# Mutating a minibinder against a Pseudoxanthomonas DUF4440 protein

The target is a DUF4440 domain-containing protein from Pseudoxanthomonas.

Target sequence: MKWTMRTSIALLLVFACGIAEARPVDADADFSAFLSRWREAIVANDAEAVAGMTQVPFLFEGEPRDRADVARTVVPALLTSDVRRCLHTAPPLREDDRYVLSCVPYLFYLGRIDGQWRWVEFAADGEG

Starting binder sequence: GLSDRDLELVEDVIREDVRNAEQLLGGEPDLFRRGNRYRLIFDPDEPVELLDGERFDGPVIVVVDVEDDDELDISLYFSEGIDTRAVPHTVRR

A model of the two together, with the target as the first chain:
Amino acid sequence: MKWTMRTSIALLLVFACGIAEARPVDADADFSAFLSRWREAIVANDAEAVAGMTQVPFLFEGEPRDRADVARTVVPALLTSDVRRCLHTAPPLREDDRYVLSCVPYLFYLGRIDGQWRWVEFAADGEG
Amino acid sequence: GLSDRDLELVEDVIREDVRNAEQLLGGEPDLFRRGNRYRLIFDPDEPVELLDGERFDGPVIVVVDVEDDDELDISLYFSEGIDTRAVPHTVRR
Repeated sequence: MKWTMRTSIALLLVFACGIAEARPVDADADFSAFLSRWREAIVANDAEAVAGMTQVPFLFEGEPRDRADVARTVVPALLTSDVRRCLHTAPPLREDDRYVLSCVPYLFYLGRIDGQWRWVEFAADGEG
Repeated sequence: GLSDRDLELVEDVIREDVRNAEQLLGGEPDLFRRGNRYRLIFDPDEPVELLDGERFDGPVIVVVDVEDDDELDISLYFSEGIDTRAVPHTVRR
């Protein structure tokens, strides 16, 4: 791989810090309300509330999980105390028709299904 | 797509640039890879101020998409505390 494209990440950060033209990402009001409720449930460690905001079937460990399994199995496995703290403040990044929150070692995907925002997927670092 | 060796070389370049950015943003970022996309999440000690005076008090996210051959497509995102807004600024190369 050739590195002749000499724009370094550090230079981009200096350049961006000097830019007046940053454009805000459009935020859906419904998404903002969902994110607040989702974060509240996560901070409270309320697995039933989180499962209620989760699209089912939800793929976890190779198996589709129903809502009871999300509450009983998926939430305790993925939403450790470190992950919960990170999700409280992690900025959502718009990717196509979804938002992504990044909290090591996972990515959390929030998507709109039949007009309703839900937690739709997670991914682990290094996939693909 | 890129080979494992190509990805290793790209990651080495990114990590070198990350060390330079750490001085600007007060610490080592979290680094994620999924496929050909890297995400670096910096959590600055102080708010980041842009030229127009706008300030962002949350994580800075750098997304690096590895294009074919030797091109990197880099996007920067600034966040505002616990608000859900990200403020993208993309410099394509």

All structures and binding effects described here are computed, and however plausible, none has been measured.

## Round 1

D17Q+L50I+I74M alters three binder residues facing the target's N-terminal segment. D17 touches target S8 and I9 and hydrogen-bonds to the I9 backbone, while L50 rests on target C17 and I74 on target L12. The variant is predicted to bind more weakly than the starting design, which remains the parent. It has no reliable placement on the target, so the cause is unclear.

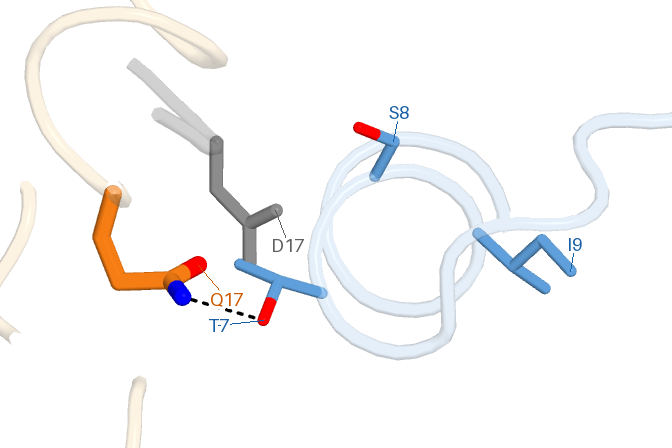
D17Q near target T7, S8 and I9, with the old side chain gray, the new one orange and target residues blue. Only one of the repeated predictions is pictured each time, with dashes for its possible hydrogen bonds; a bond that most other predictions lack is treated as absent in the text.

## Round 2

In R33L+R39M+L51D, two binder arginines become hydrophobic and a leucine becomes acidic. R33 hydrogen-bonds to target D125, G126 and G128, R39 pairs with target E95 and lies against L107, and L51 contacts target C17 and G18. Predicted binding is much weaker, and the parent stays. No trustworthy complex emerges, but leucine and methionine cannot supply arginine's charge or side-chain hydrogen bonds, a plausible cost.

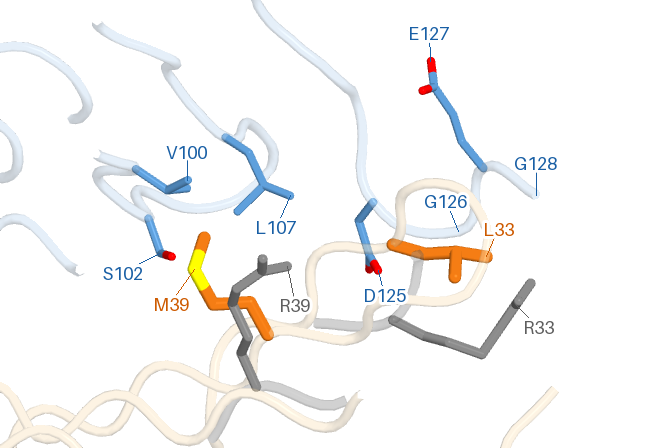
R33L and R39M, overlaid on the parent's pose, near target S102, L107 and D125 to G128.

## Round 3

Q23P+F32L changes binder Q23, which has no persistent target contact, and F32, which sits against target V104, P105, Y106, L107 and D125. This design is predicted to bind far more tightly and becomes the parent.

L32 keeps all those neighbors and adds target S102, while P23 stays off the interface. Binder I61 gains contact with target L93 and binder F78 with target L13, while binder L50 leaves target C17. Leucine may fit this largely nonpolar patch better than a rigid ring, though the proline could also contribute through the binder's fold.

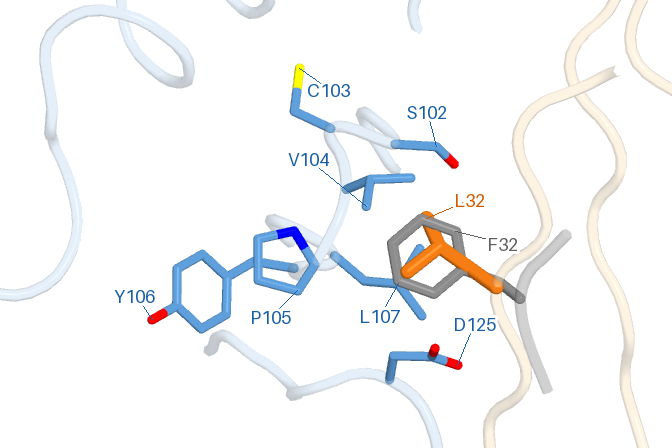
F32L among target S102 to L107 and D125.

## Round 4

L32R+R39V places a charge at the binder leucine covering target V104 to L107 and removes the salt bridge from binder R39 to target E95. The variant is predicted to bind much more weakly and is dropped. Its position on the target is uncertain. A charge on a nonpolar patch and a missing ion pair could each be responsible.

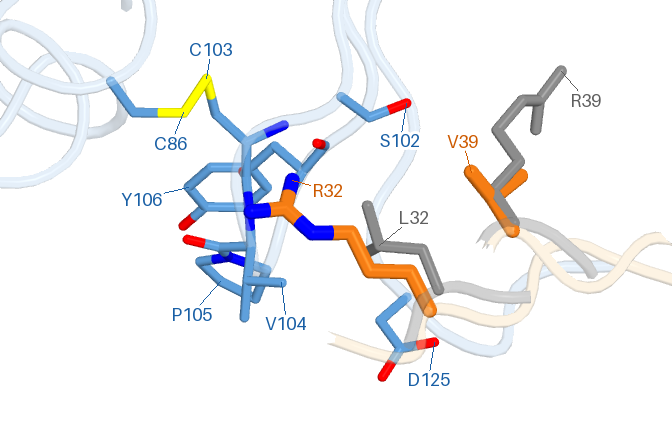
L32R and R39V, overlaid on the parent's pose, near target S102 to Y106 and D125.

## Round 5

L32Y+I82Y introduces two tyrosines, one at the same binder leucine and one at I82, which in this parent touches target S32, L35 and P92. Much weaker binding is predicted, so the parent is kept. The model cannot settle on a binding mode. Bulky rings may crowd either site, but phenylalanine was accommodated at binder position 32, so size there is at best a partial explanation.

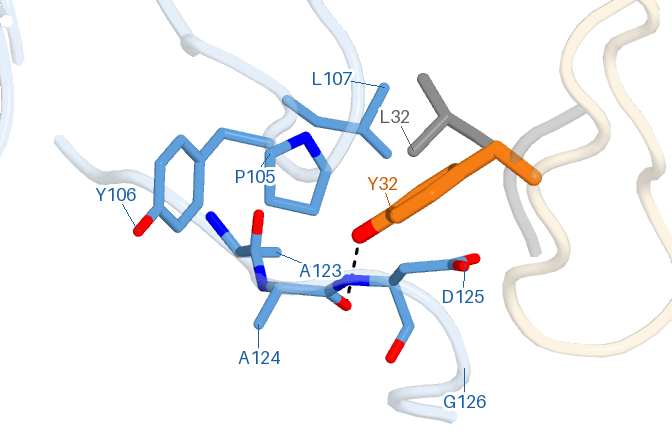
L32Y beside target P105 to L107 and A123 to G126.

## Round 6

R34H+L76E replaces binder R34, which lies on target L107, Y109 and A123, hydrogen-bonds to Y109 and pairs with E121, although the target's positive R98 is nearby. Binder L76 touches target L12 and L13. The pair is predicted to weaken binding greatly and is not retained.

The binder adopts a different pose. H34 keeps the Y109 hydrogen bond and touches target E127 but loses E121 and L107, and E76 has no lasting contact. Histidine probably lacks the reach and charge for the salt bridge, while glutamate is a poor partner for leucines.

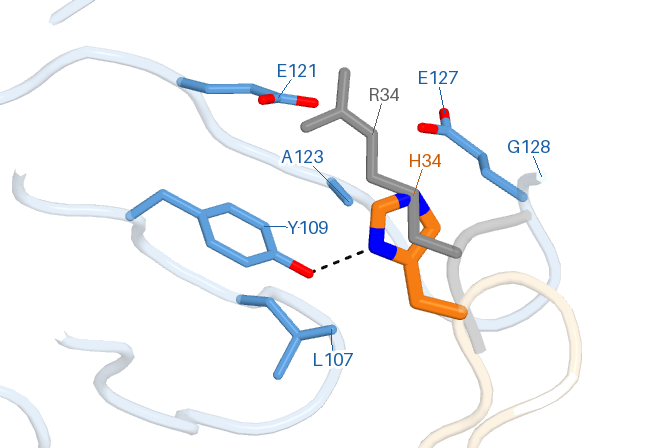
R34H near target L107, Y109, E121, A123 and E127.

## Round 7

R34I+T84D changes the same arginine along with binder T84, which touches target L93. The result is predicted to bind far more weakly than the parent and is discarded.

I34 still rests on target L107 and A123 but has no polar bonds, and D84 leaves target L93. The pose shifts, rearranging contacts with the target's N-terminal segment, including a new salt bridge from binder E16 to target R6. Nonpolar contact alone seems insufficient at position 34, though the aspartate may share the blame.

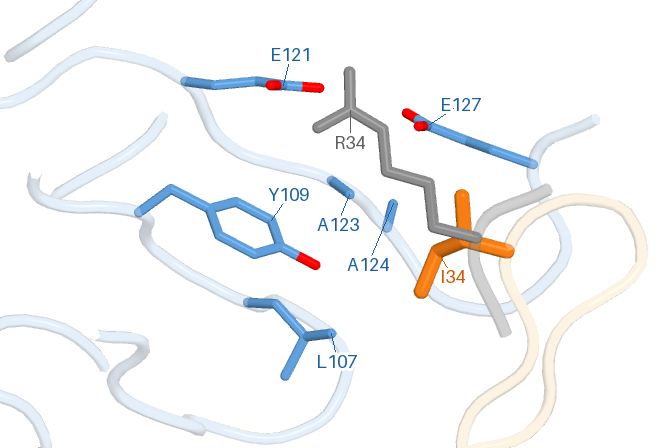
R34I near target L107, Y109, E121 and A123.

## Round 8

E11M+S79P+T84N involves binder E11, which has no regular target contact, S79, which grazes target P91, and T84, which lies against target L93. The design is predicted to bind more tightly and takes over as the parent.

N84 keeps the L93 contact and adds a hydrogen bond to the target P92 backbone, while M11 and P79 make no sustained contact. As the pose shifts, binder I82 reaches target D28 and F31, and binder D83 nears the like-charged target D28. Binder V10 and D17 lose contacts with the target's N-terminal segment. The new hydrogen bond is a reasonable explanation, but no mutation is isolated.

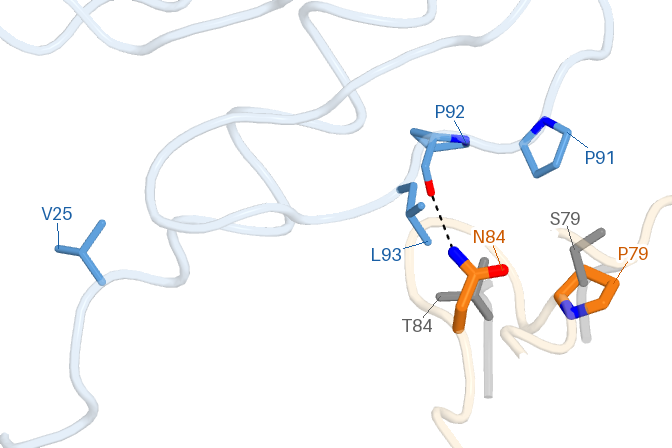
T84N and S79P near target V25, P91, P92 and L93.

## Round 9

L32V+R33I+R34Q rewrites three consecutive binder residues that span target S102 to L107 and the target's C-terminal tail. In this parent, R34 forms salt bridges with both target E121 and E127. Predicted binding falls sharply, and the parent stands.

V32 touches only target V104 and L107, and I33 keeps only its backbone hydrogen bonds. Q34 retains target L107 and Y109 but neither salt bridge, and binder G35 loses its bond to target E127. The shorter, uncharged side chains appear to loosen the whole stretch.

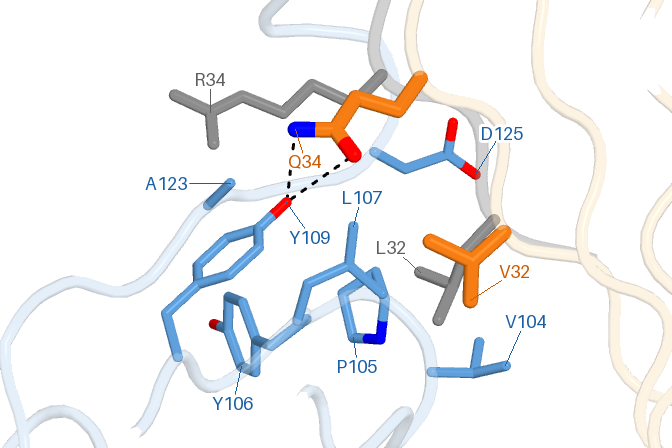
L32V and R34Q near target V104 to L107, Y109, A123 and D125.

## Round 10

R33E+R37A+R39F removes three binder arginines: R33, which holds the target's tail, and R37 and R39, which both pair with target E95. The variant is predicted to bind much more weakly and is set aside. No dependable structure of the complex results. Losing so much positive charge, and adding a negative one, probably suits this acidic surface poorly.

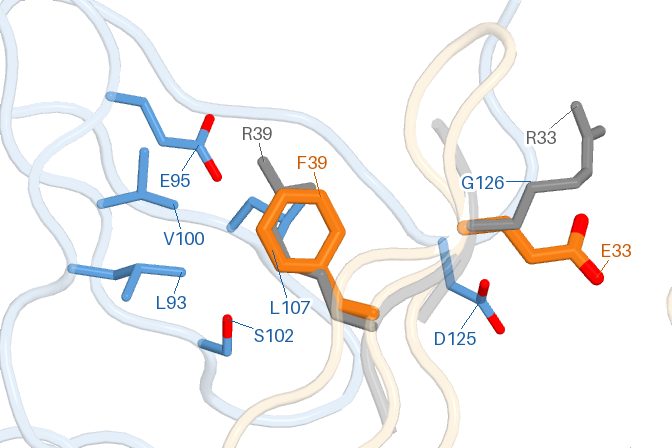
R33E and R39F, overlaid on the parent's pose, near target E95, L107, D125 and G126.

## Round 11

L31I+L32M+R33S alters binder L31, which brushes target V104 and D125, together with L32 on the nonpolar patch and R33 at the tail. Weaker binding is predicted, and the parent is unchanged.

I31 brushes only target D125, and M32 keeps the leucine's contacts while adding target C103. S33 preserves the backbone bonds to target D125 and G126 but loses arginine's side-chain bonds to G126 and G128. That loss is the most visible candidate, although the other two mutations may matter.

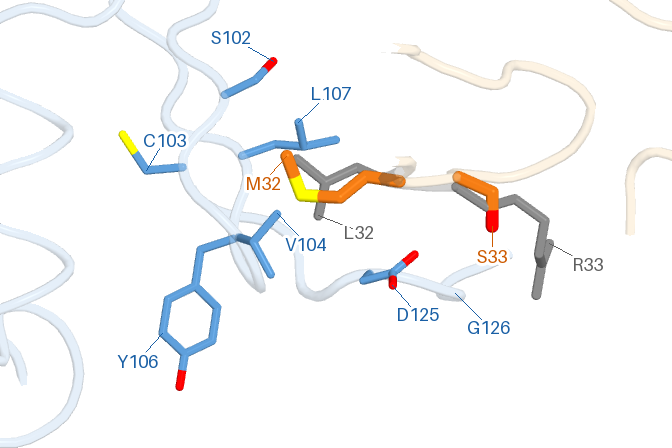
L32M and R33S near target S102 to V104, Y106, L107, D125 and G126.

## Round 12

R34M+R37A removes the binder charges that pair with target E121 and E127 (R34) and target E95 (R37). This variant is predicted to bind far more weakly and is not carried forward.

M34 still lies on target L107, A123 and E127, but the salt bridges and the Y109 hydrogen bond are gone. A37 makes no stable contact, and binder R33 loses its bond to target G128. Methionine mimics arginine's nonpolar stem, which suggests that the charged tips matter at one or both positions.

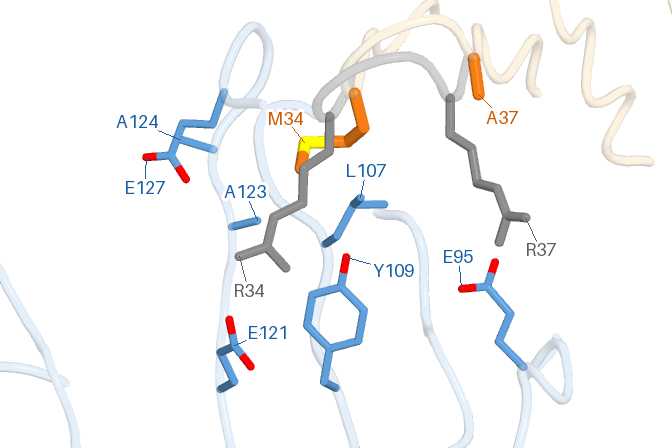
R34M and R37A near target E95, L107, Y109, E121, A123 and E127.

## Round 13

L32I+R34G+I82D changes the binder leucine on the nonpolar patch, the arginine between target E121 and E127, and I82, which touches target D28, F31 and P92. The prediction is for much weaker binding, so the parent remains. The binder cannot be placed reliably. Glycine forfeits every side-chain contact of R34, and D82 may be repelled by target D28.

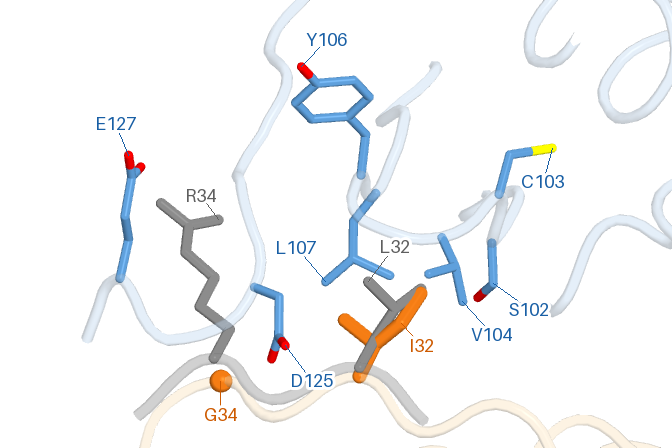
L32I and R34G near target S102 to V104, Y106, L107, D125 and E127.

## Round 14

G35E+R39A affects binder G35, whose backbone bonds to target E127, and R39, which contacts target E95 and L107. It is predicted to bind much more weakly and is dropped. With no credible pose, the reasons are tentative: alanine cannot form the salt bridge, and glutamate may strain the glycine loop or repel target E127.

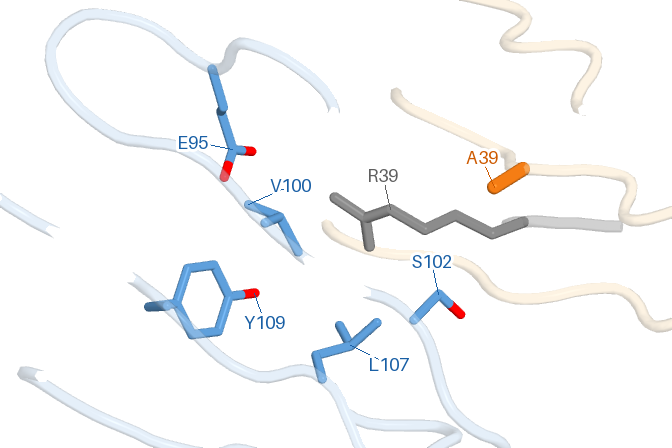
R39A near target E95, V100, S102, L107 and Y109.

## Round 15

R33D+R34G replaces both binder arginines that engage the target's tail, from D125 to G128. Binding is predicted to be far weaker than the parent's, and neither mutation is kept. The modelled placement is unreliable, but aspartate beside target D125 and E127 would be expected to meet repulsion, and glycine offers nothing to target E121 or Y109.

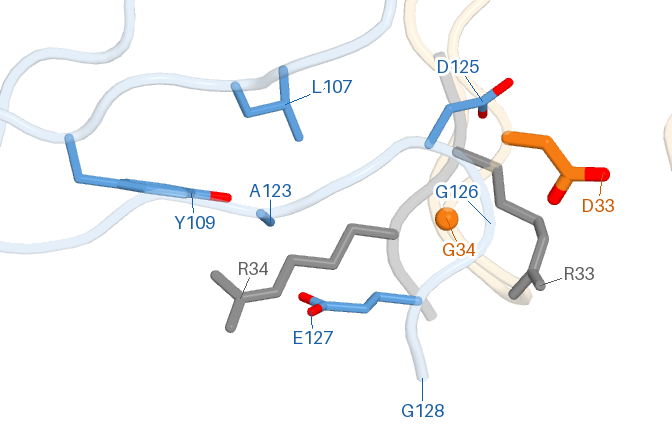
R33D and R34G, overlaid on the parent's pose, near target L107, Y109, A123 and D125 to G128.

## Round 16

V63N+Y77V changes two binder strand residues beside target L93, which V63 skims and Y77 rests on. The design is predicted to bind much more weakly and is discarded. It yields no convincing complex. Reduced nonpolar cover of target L93 or a disturbed binder sheet could be the cause, but the contacts cannot tell these apart.

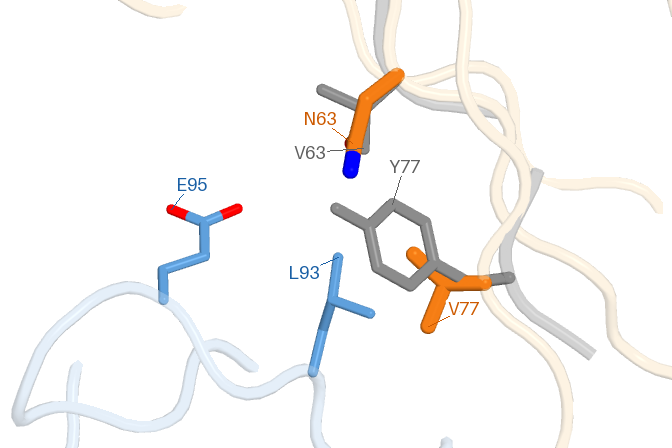
Y77V and V63N, overlaid on the parent's pose, near target L93 and E95.

## Round 17

L32P+R33M+D83L alters binder L32 on the nonpolar patch, R33 at the target's tail, and D83, which sits near the like-charged target D28. Much weaker binding is predicted, and the parent stays. Again the pose is unresolved. Proline may distort the binder strand and methionine lacks arginine's hydrogen-bonding tip, which could mask any relief from removing the D83 charge.

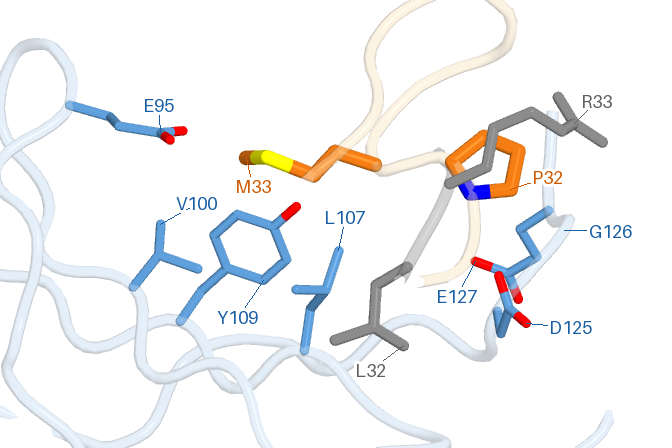
R33M and L32P, overlaid on the parent's pose, near target L107, Y109 and D125 to E127.

## The best design and what the target favors

The best design comes from round 8 and carries E11M+Q23P+F32L+S79P+T84N. It is predicted to bind far more tightly than the starting design, with a confidently modelled interface.

Final binder sequence: GLSDRDLELVMDVIREDVRNAEPLLGGEPDLLRRGNRYRLIFDPDEPVELLDGERFDGPVIVVVDVEDDDELDISLYFPEGIDNRAVPHTVRR

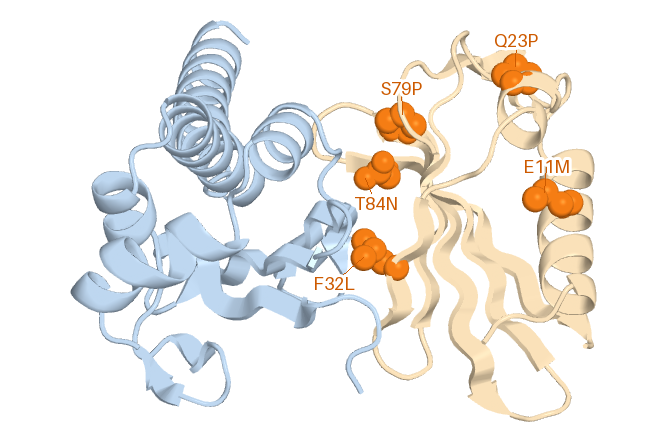
The whole final complex, with the target pale blue, the binder pale orange and the side chains that differ from the start as orange spheres.

Every round combines mutations, so preferences at single positions are inferences. The predictions favor an interface centered on binder positions 32 to 39. Position 32 suits a medium-sized hydrophobic side chain, with leucine on target S102, V104 to L107 and D125. Arginine is favored at 33 for hydrogen bonds to the tail's backbone, at 34 for target Y109, E121 and E127, and at 37 and 39 for target E95. Glycine at 35 accompanies a backbone bond to target E127.

A second patch places binder Y77 on target L93, binder I82 on target D28, F31 and P92, and binder N84 within hydrogen-bonding reach of the target P92 backbone. The early contacts with the target's N-terminal segment are absent from the final interface.

The predictions argue against removing any of the four arginines, adding acidic residues near the target's tail, or putting charge, proline or a short side chain at position 32. They also discourage trading the nonpolar contacts at 77 and 82 for smaller or charged side chains.